Antibody variants against a DUF4180 domain-containing protein

The target is a bacterial DUF4180 domain-containing protein: MSTERHDPDRVLHLDPAGPLVSTSDDTSDLIGDAWANARDTVAVPVARLDPRFFDLASGFAGAVAQKFVNYRIRLAVVGDVTAYESASRAFRDWVRESNRGDHVWFVADEAALAERLRG

The starting Fv, with VH and VL each numbered sequentially: VH: EVQLVESGGGLVKPGGSLRLSCAASGFTFSDYDMHWVRQTPEKRLEWVATITKRSRRTYFPDSVKGRFTISRDNAKNSLYLQMNSLRAEDTAVYYCARGFEEGGDYPTFGMDVWGQGTTVTVSS VL: DIVMTQTPLSLSVTPGQPASISCKSSQRDVAFRRKSFLNWYLQKPGQSPQLLIYYASKRFSGVPDRFSGSGSGTDFTLKISRVEAEDVGVYYCMQSAFAPFTFGGGTKVEIK

This is the structural model for those sequences.
């Protein structure tokens, strides 16, 4: 079993106070930075995501997630999404299905992310 | 016709510096990521640097990180490589290359148009 | 770094005969779902490299259909169904799935 898959040192952590991730170019920049620095996971705080991410009809979340999957980089959304889950069954279902896999994770905080990476 | 023309190569002593230029024509330069790739005397190809189309990010392998700087001037359709603290191992033909983006994904496709190269020789 | 190993190092081919070049990655699957981040380049004598194949199997614009690429995971092959005089040069594979971009050592194709 590869130890690289769940190594906490291979996470690119975005600062909660940075600009919104709102364009295809923003997503590509994150992937390029992770790629260049040998990171296999990008931890994105909820506050850093354009609100369209949480409106599945916008198509933004799907586009972001697909780009990360294409490059074998995990997207970890860090923060409280319960209000969005309550407002949309589709979003709640997507969070649940994503968390069953290994490509897109929704975790409550950085401690939860670290615990999940350990196993 | 899409063209890339490198210049600025030459002979330099170890520890010296050179600035390479690449003039682009025949395409919308600002729409493309750009790369430098070098070919050693042993004919090995080595990636050297990448700069994104908006100059938002630059990327380097460990072998040149901290010594080389890549930049672009989209108004002049020009790409640059500043090489400092040159070593004998940096001796190569240096190519500029246009990023290939089928579907708009970055940076993992490769390079579709290459210049003719400029020779850098680092020797005592 | 991912090491890309090409075999053979050189080929001497009678015109009209097929040629096959192997490229293997050292430690990681450079394919991802239906995309393989594996390119093939040809450097003809006295010229710069030119793109032949991307995504392991897709021919770049203007590349003759006698060139074909295949493979997945760690093992990739470039085939030339009938070698012509203009096909002489050095062939390189390149992976772009993992930083840094890395090239194979090259395979020289000559006409005998």
């Amino acid at each position: 079993m590869s130890t690289e898959r769940h190594d906490p040192d291979r996470v690119l952590h975005l600062d909660p106070a940075g600009p919104l991730v709102s364009t295809s170019d923003d997503t590509s920049d994150l992937i390029g930075d992770a790629w260049a620095n040998a990171r296999d996971t990008v931890a994105v705080p909820v506050a850093r995501l354009d609100p369209r991410f949480f409106d599945l009809a916008s198509g933004f979340a799907g586009a972001v997630a697909q780009k990360f999957v294409n490059y074998r980089i995990r997207l970890a959304v860090v923060g409280d999404v319960t209000a969005y889950e309550s407002a949309s069954r589709a979003f709640r279902d997507w969070v649940r299905e994503s968390n069953r896999g290994d490509h897109v994770w929704f975790v409550a905080d950085e401690a939860a992310l670290a615990e999940r990476l350990r196993g | 016709e899409v063209q890339l023309v490198e210049s600025g190569g030459g002979l330099v002593k170890p520890g010296g510096s050179l600035r390479l230029s690449c003039a682009a024509s025949g395409f919308t330069f600002s729409d493309y990521d750009m790369h430098w790739v070098r070919q050693t005397p042993e004919k090995r190809l080595e990636w050297v640097a990448t700069i994104t189309k908006r100059s938002r990010r630059t990327y380097f392998p460990d072998s040149v990180k901290g010594r080389f700087t890549i930049s672009r001037d989209n108004a002049k359709n020009s790409l640059y490589l500043q090489m400092n603290s040159l070593r004998a191992e940096d001796t190569a033909v240096y190519y500029c290359a246009r990023g290939f983006e089928e579907g708009g994904d970055y940076p993992t496709f490769g390079m579709d148009v290459w210049g003719q190269g400029t020779t850098v020789t680092v020797s005592s | 770094d991912i090491v890309m190993t090409q075999t053979p190092l050189s080929l001497s081919v009678t015109p009209g005969q097929p040629a096959s070049i192997s490229c293997k990655s050292s430690q990681r699957d450079v394919a991802f779902r239906r995309k393989s981040f594996l390119n093939w380049y040809l450097q003809k004598p006295g010229q710069s490299p030119q793109l032949l194949i991307y995504y392991a199997s897709k021919r770049f614009s203007g590349v003759p259909d006698r060139f074909s690429g295949s493979g997945s995971g760690t093992d990739f092959t470039l085939k030339i169904s009938r070698v012509e005089a203009e096909d002489v040069g050095v062939y390189y594979c390149m992976q772009s799935a993992f930083a840094p971009f890395t090239f194979g050592g090259g395979t020289k194709v000559e006409i005998k």

All structures and outcomes here are computed rather than measured, and real binding may differ.

VH Arg57, in CDR-H2, lies against target Asp29 and forms a salt bridge with target Asp33. Does VH R57F send predicted binding up, down or nowhere?

Result: Far down, so the start remains the running best. No reliable pose emerges; losing a positive charge beside two carboxylates is a likely cause.

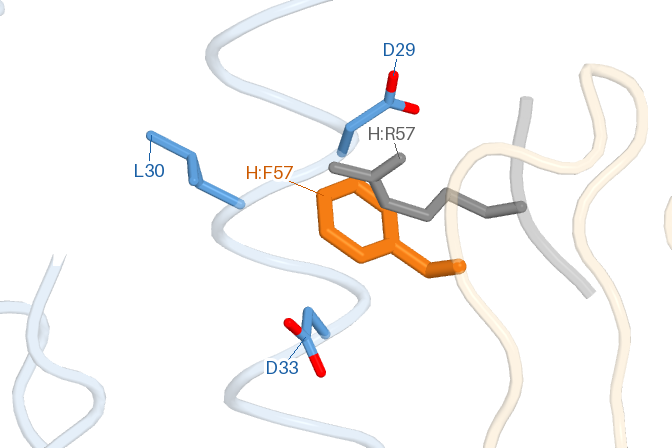
VH R57F, with the old side chain gray, the new one orange, and target Asp29, Leu30 and Asp33 blue. In every panel, a dashed line is a polar contact in that particular model; the discussion ignores those that don't recur across predictions.

VH Asp33, in CDR-H1, has no lasting contact with the target. How does VH D33Y fare?

Result: Far better in the prediction, and it becomes the running best. The tyrosine only grazes target Ser28, but the pose shifts, bringing VL Phe37 and Tyr55 against target Arg72. Removing a negative charge near an acidic helix may also help.

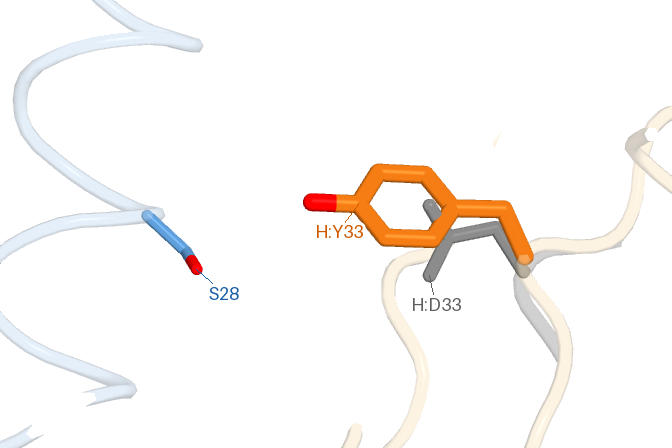
VH D33Y beside target Ser28.

In CDR-H2, VH Lys53 has no stable partner and VH Arg54 pairs with target Asp25; in CDR-L3, VL Phe101 rests on target Trp35. Is VH K53H + VH R54N + VL F101I a gain, a loss or a wash?

Result: A predicted gain, and all three carry forward. VH His53 hydrogen-bonds to target Asp25, VH Asn54 brushes it, and VL Ile101 still meets target Trp35. The new bond may help, but no substitution is tested alone.

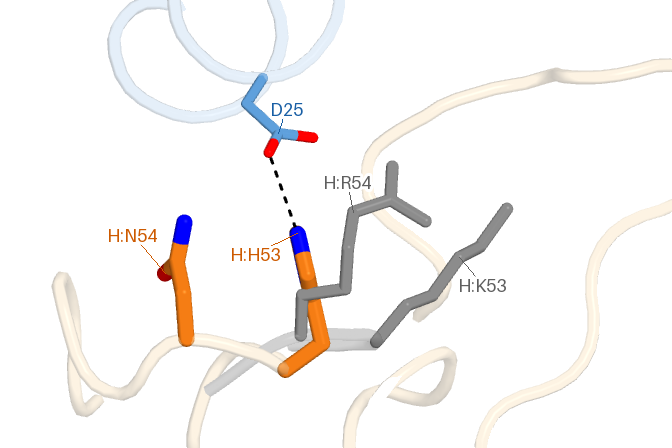
VH K53H + R54N beside target Asp25.

VL Phe32, in CDR-L1, now only skims target Arg72. Up, down or flat for VL F32E?

Result: Predicted binding is about flat, and the running best stands. The glutamate finds no steady partner, despite the arginine's opposite charge.

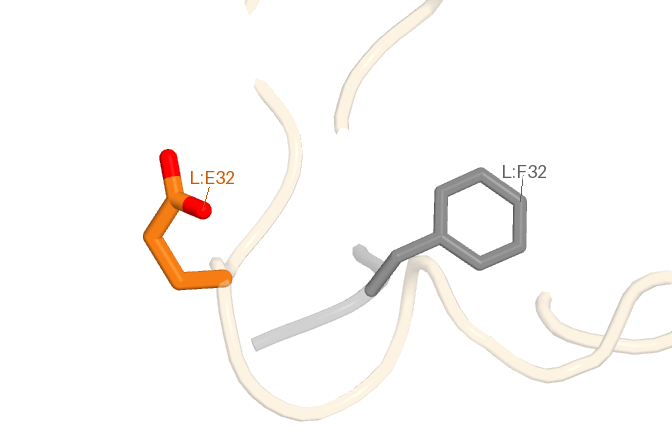
The site of VL F32E.

VL Lys35, also in CDR-L1, makes no consistent contact. How does VL K35S compare with the running best?

Result: It is predicted to fare about equally and is not kept. The pose moves, but serine is likewise unengaged, which probably explains the tolerance.

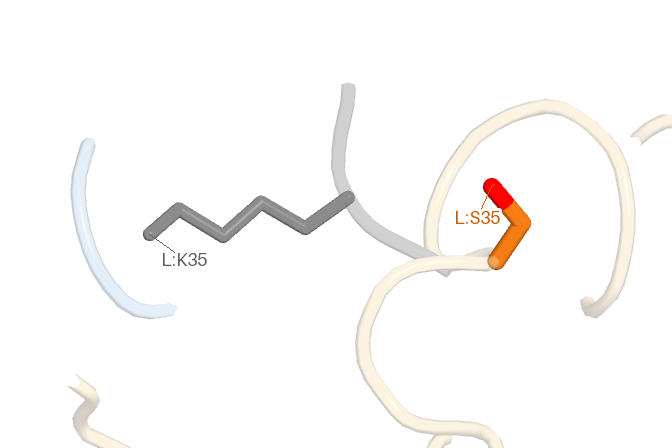
The site of VL K35S.

VH Arg57 now bridges both target Asp29 and Asp33, VH Gly104 in CDR-H3 lacks a partner, and VL Arg33 hydrogen-bonds to target His103. Gain, loss or wash for VH R57E + VH G104N + VL R33T?

Result: A large predicted loss. VL Thr33 bonds to target Arg72 and VH Asn104 grazes target Asn70, while VH Glu57 sits beside both aspartates. Repulsion is a plausible cause, though it is not isolated.

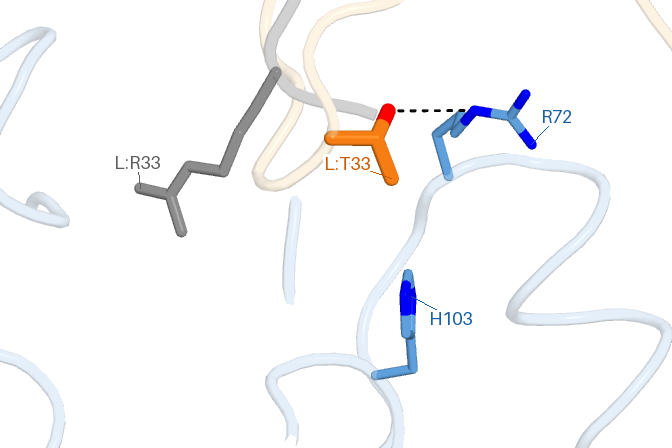
VL R33T with target Arg72 and His103.

VH Pro107, in CDR-H3, nestles against target Ser28, Ile31 and Tyr71, its backbone hydrogen-bonding to that tyrosine. Which way does VH P107T move predicted binding?

Result: It stays roughly flat, and proline remains. Threonine only brushes target Ser28, Lys67 and Tyr71; the contacts do not explain why this costs so little.

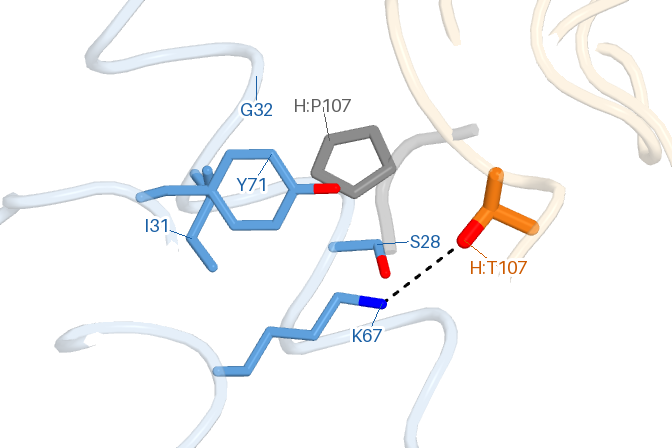
VH P107T among target Ser28, Ile31, Lys67 and Tyr71.

VH Phe109 lies on target Trp35, VL Ala31 skims target Arg72, and VL Phe37 meets target Asn70 and Tyr71. How does VH F109S + VL A31Q + VL F37W fare?

Result: Worse, by prediction. The serine and glutamine hold no contact, while the new tryptophan retains target Tyr71. Less nonpolar cover for target Trp35 may contribute.

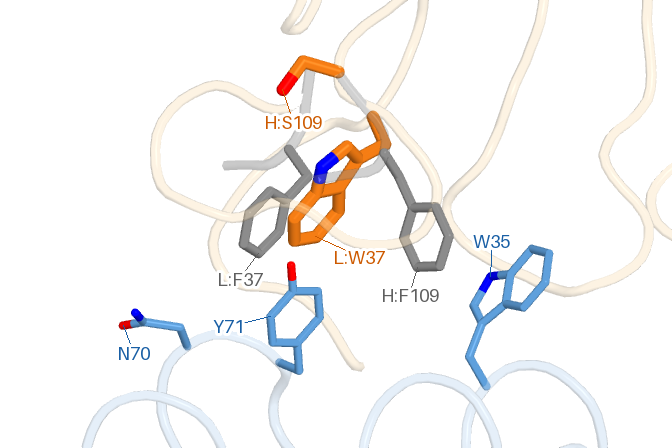
VH F109S + VL F37W with target Trp35, Asn70 and Tyr71.

VL Arg34, in CDR-L1, lightly touches target Gln66 and Asn70. Is VL R34I a gain, a loss or a wash?

Result: A predicted wash, not carried forward. Isoleucine loses those touches, while the shifted pose pairs VH Glu102 with target Lys67. The arginine seems to contribute little.

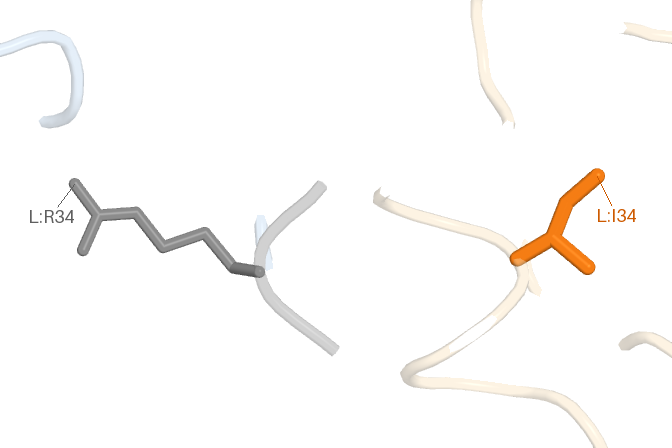
The site of VL R34I.

VH His53 sits against target Asp25 and hydrogen-bonds to it. Up, down or flat for VH H53E?

Result: Predicted binding goes down. Glutamate puts a negative charge beside the aspartate, probably trading a hydrogen bond for repulsion.

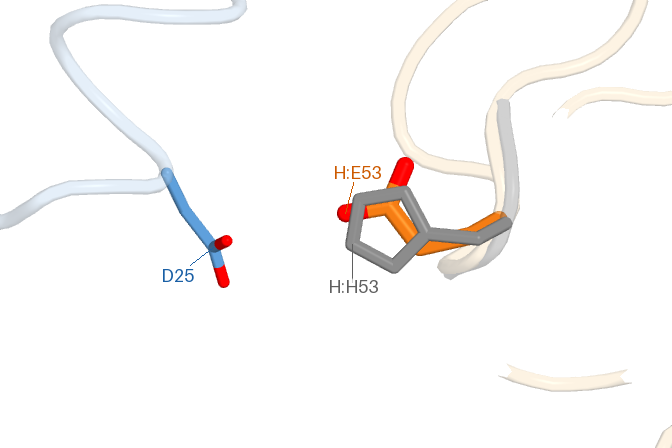
VH H53E beside target Asp25.

VH Arg57 holds target Asp29 and Asp33, VL Arg28 lies near the like-charged target Arg10, and VL Ala31 grazes target Arg72. How does VH R57N + VL R28Q + VL A31W compare?

Result: It is predicted to fare far worse. VL Gln28 is unengaged, and VL Trp31 spreads over target Asp40, Arg72, Ile73 and Arg74. VH Asn57 keeps just a hydrogen bond to target Asp29, so the lost salt bridges may outweigh any added packing.

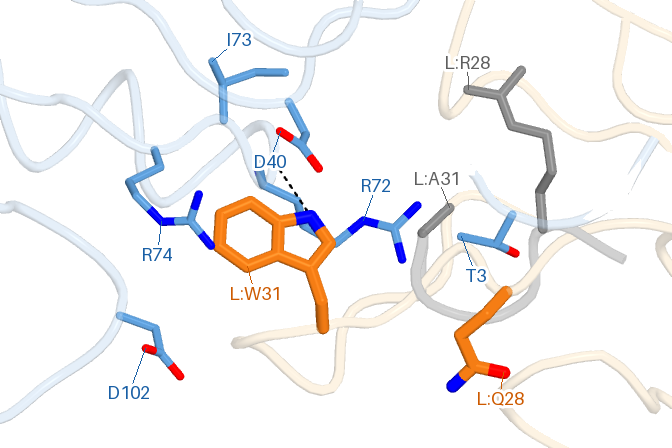
VL R28Q + A31W with target Asp40, Arg72, Ile73 and Arg74.

VH Gly104 has no regular contact, while VL Ser96 and Ala97 in CDR-L3 make backbone hydrogen bonds to target Trp35. Gain, loss or wash for VH G104D + VL S96A + VL A97S?

Result: A predicted loss. VL Ala96 keeps its bond, VL Ser97 does not, and VH Asp104 finds no partner. With the pose also shifting, the cause is unclear.

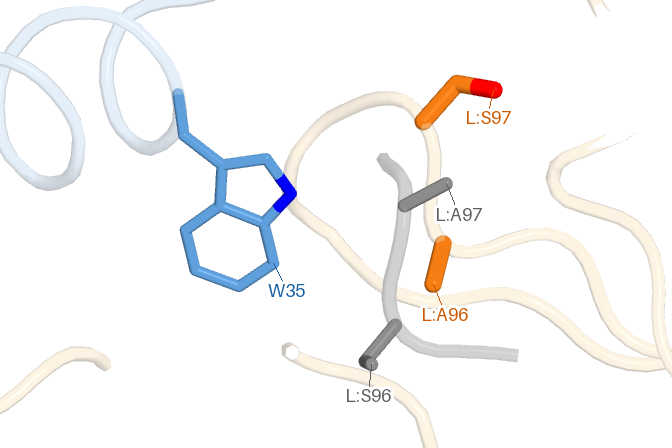
VL S96A + A97S beside target Trp35.

VL Ala31, in CDR-L1, just reaches target Arg72. Is predicted binding up, down or flat with VL A31T?

Result: Up, and this becomes the running best. The threonine's backbone hydrogen-bonds to target Arg72, and VL Phe32 settles on target Val69 and His103. The small branched side chain may favor a loop shape that fits this surface.

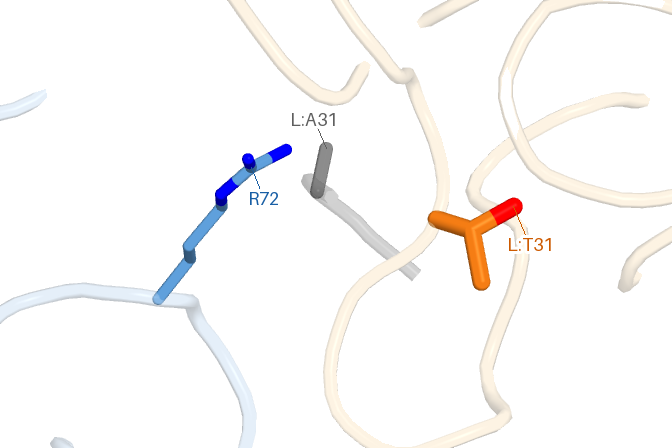
VL A31T beside target Arg72.

VH Pro107 still contacts target Ser28, Ile31 and Tyr71. How does VH P107G fare?

Result: Worse in the prediction. Glycine loses these contacts, although VH Thr108 bonds to target Tyr71. Since threonine is tolerated at VH position 107, some bulk or backbone restraint may be what matters.

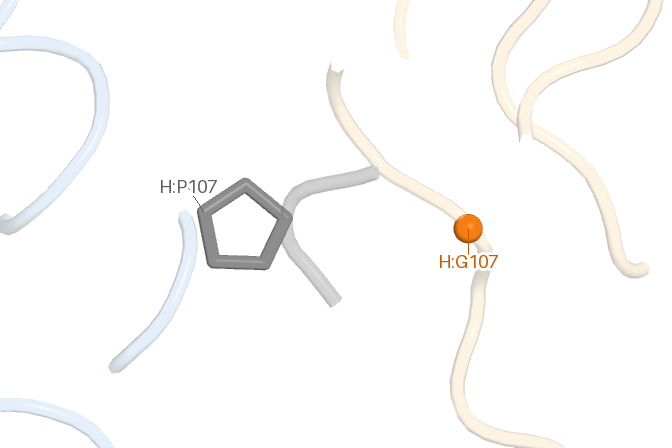
The site of VH P107G.

VH Thr52 brushes target Asp29, VH Asp105 forms a salt bridge with target Lys67, and VL Phe98 leans on target Arg72. Is VH T52H + VH D105Q + VL F98Q a gain, a loss or a wash?

Result: A large predicted loss. VH His52 makes only glancing contacts, VH Gln105 disengages, and VL Gln98 meets target Ala38. The missing salt bridge and aromatic packing could both contribute.

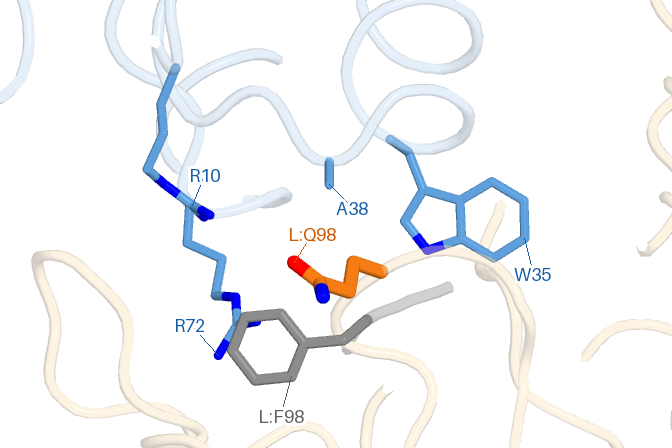
VL F98Q with target Arg10, Trp35, Ala38 and Arg72.

VL Ala99, in CDR-L3, fits against target Trp35 and Ala36. Which way does VL A99W move predicted binding?

Result: Far down. Tryptophan touches the same residues, but the pose shifts, parting VH Pro107 from target Ser28 and Ile31 and breaking the backbone bond from VL Asp29 to target Arg72. The ring is probably too large for this spot.

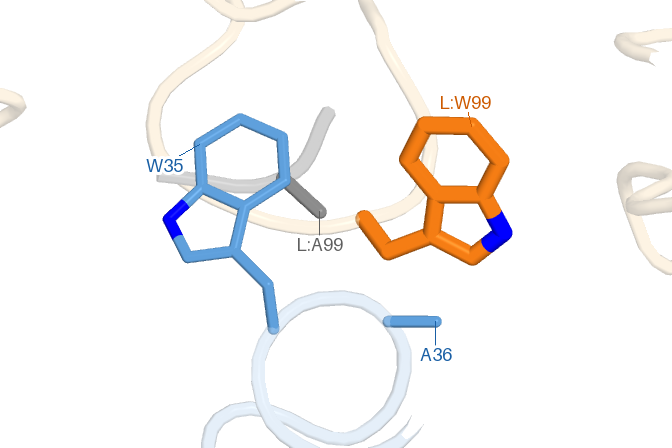
VL A99W against target Trp35 and Ala36.

VH Thr52 grazes target Asp29, VL Lys35 now skims target Asn70, and VL Phe37 rests on target Tyr71. How does VH T52N + VL K35T + VL F37M fare?

Result: Far worse, by prediction. VH Asn52 keeps its light touch, VL Thr35 has none, and VL Met37 only brushes target Asn70. Other CDR-L1 contacts also go. Losing the aromatic pairing with target Tyr71 may matter, but the substitutions cannot be separated.

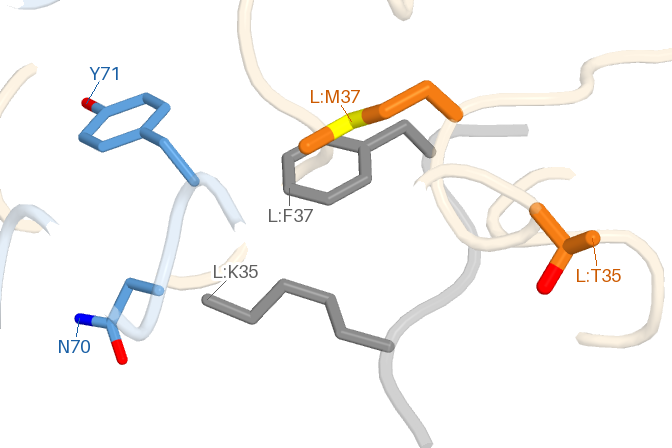
VL K35T + F37M with target Asn70 and Tyr71.

The best design overall, predicted to bind far better than the start, carries VH D33Y + K53H + R54N and VL A31T + F101I: VH: EVQLVESGGGLVKPGGSLRLSCAASGFTFSDYYMHWVRQTPEKRLEWVATITHNSRRTYFPDSVKGRFTISRDNAKNSLYLQMNSLRAEDTAVYYCARGFEEGGDYPTFGMDVWGQGTTVTVSS VL: DIVMTQTPLSLSVTPGQPASISCKSSQRDVTFRRKSFLNWYLQKPGQSPQLLIYYASKRFSGVPDRFSGSGSGTDFTLKISRVEAEDVGVYYCMQSAFAPITFGGGTKVEIK

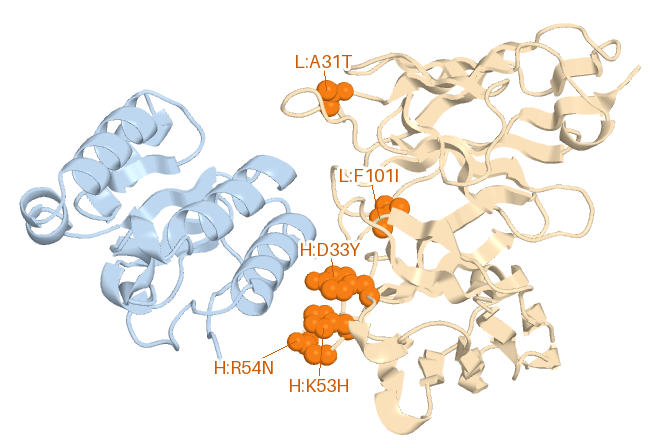
The final complex, with the target pale blue, the binder pale orange and side chains that differ from the start as orange spheres.

What, then, does this target want? Along its acidic helix, from Asp25 to Asp33, the predictions favor positive charges and hydrogen-bond donors: VH Arg56 and Arg57 for salt bridges, with VH His53, Asn54 and Tyr59 for hydrogen bonds. They also prefer tyrosine to aspartate at VH position 33.

Around target Trp35 they favor nonpolar packing from VH Trp47, VH Phe109, VL Ile101 and the small VL Ala99. Target Tyr71 is met by VL Phe37 and VH Pro107, target Lys67 by VH Asp105, and target Arg72 by VL Phe98 and the backbone of VL Thr31.

The predictions argue against replacing VH Arg57, facing the acidic helix with carboxylates, crowding VL position 99 or putting glycine at VH position 107.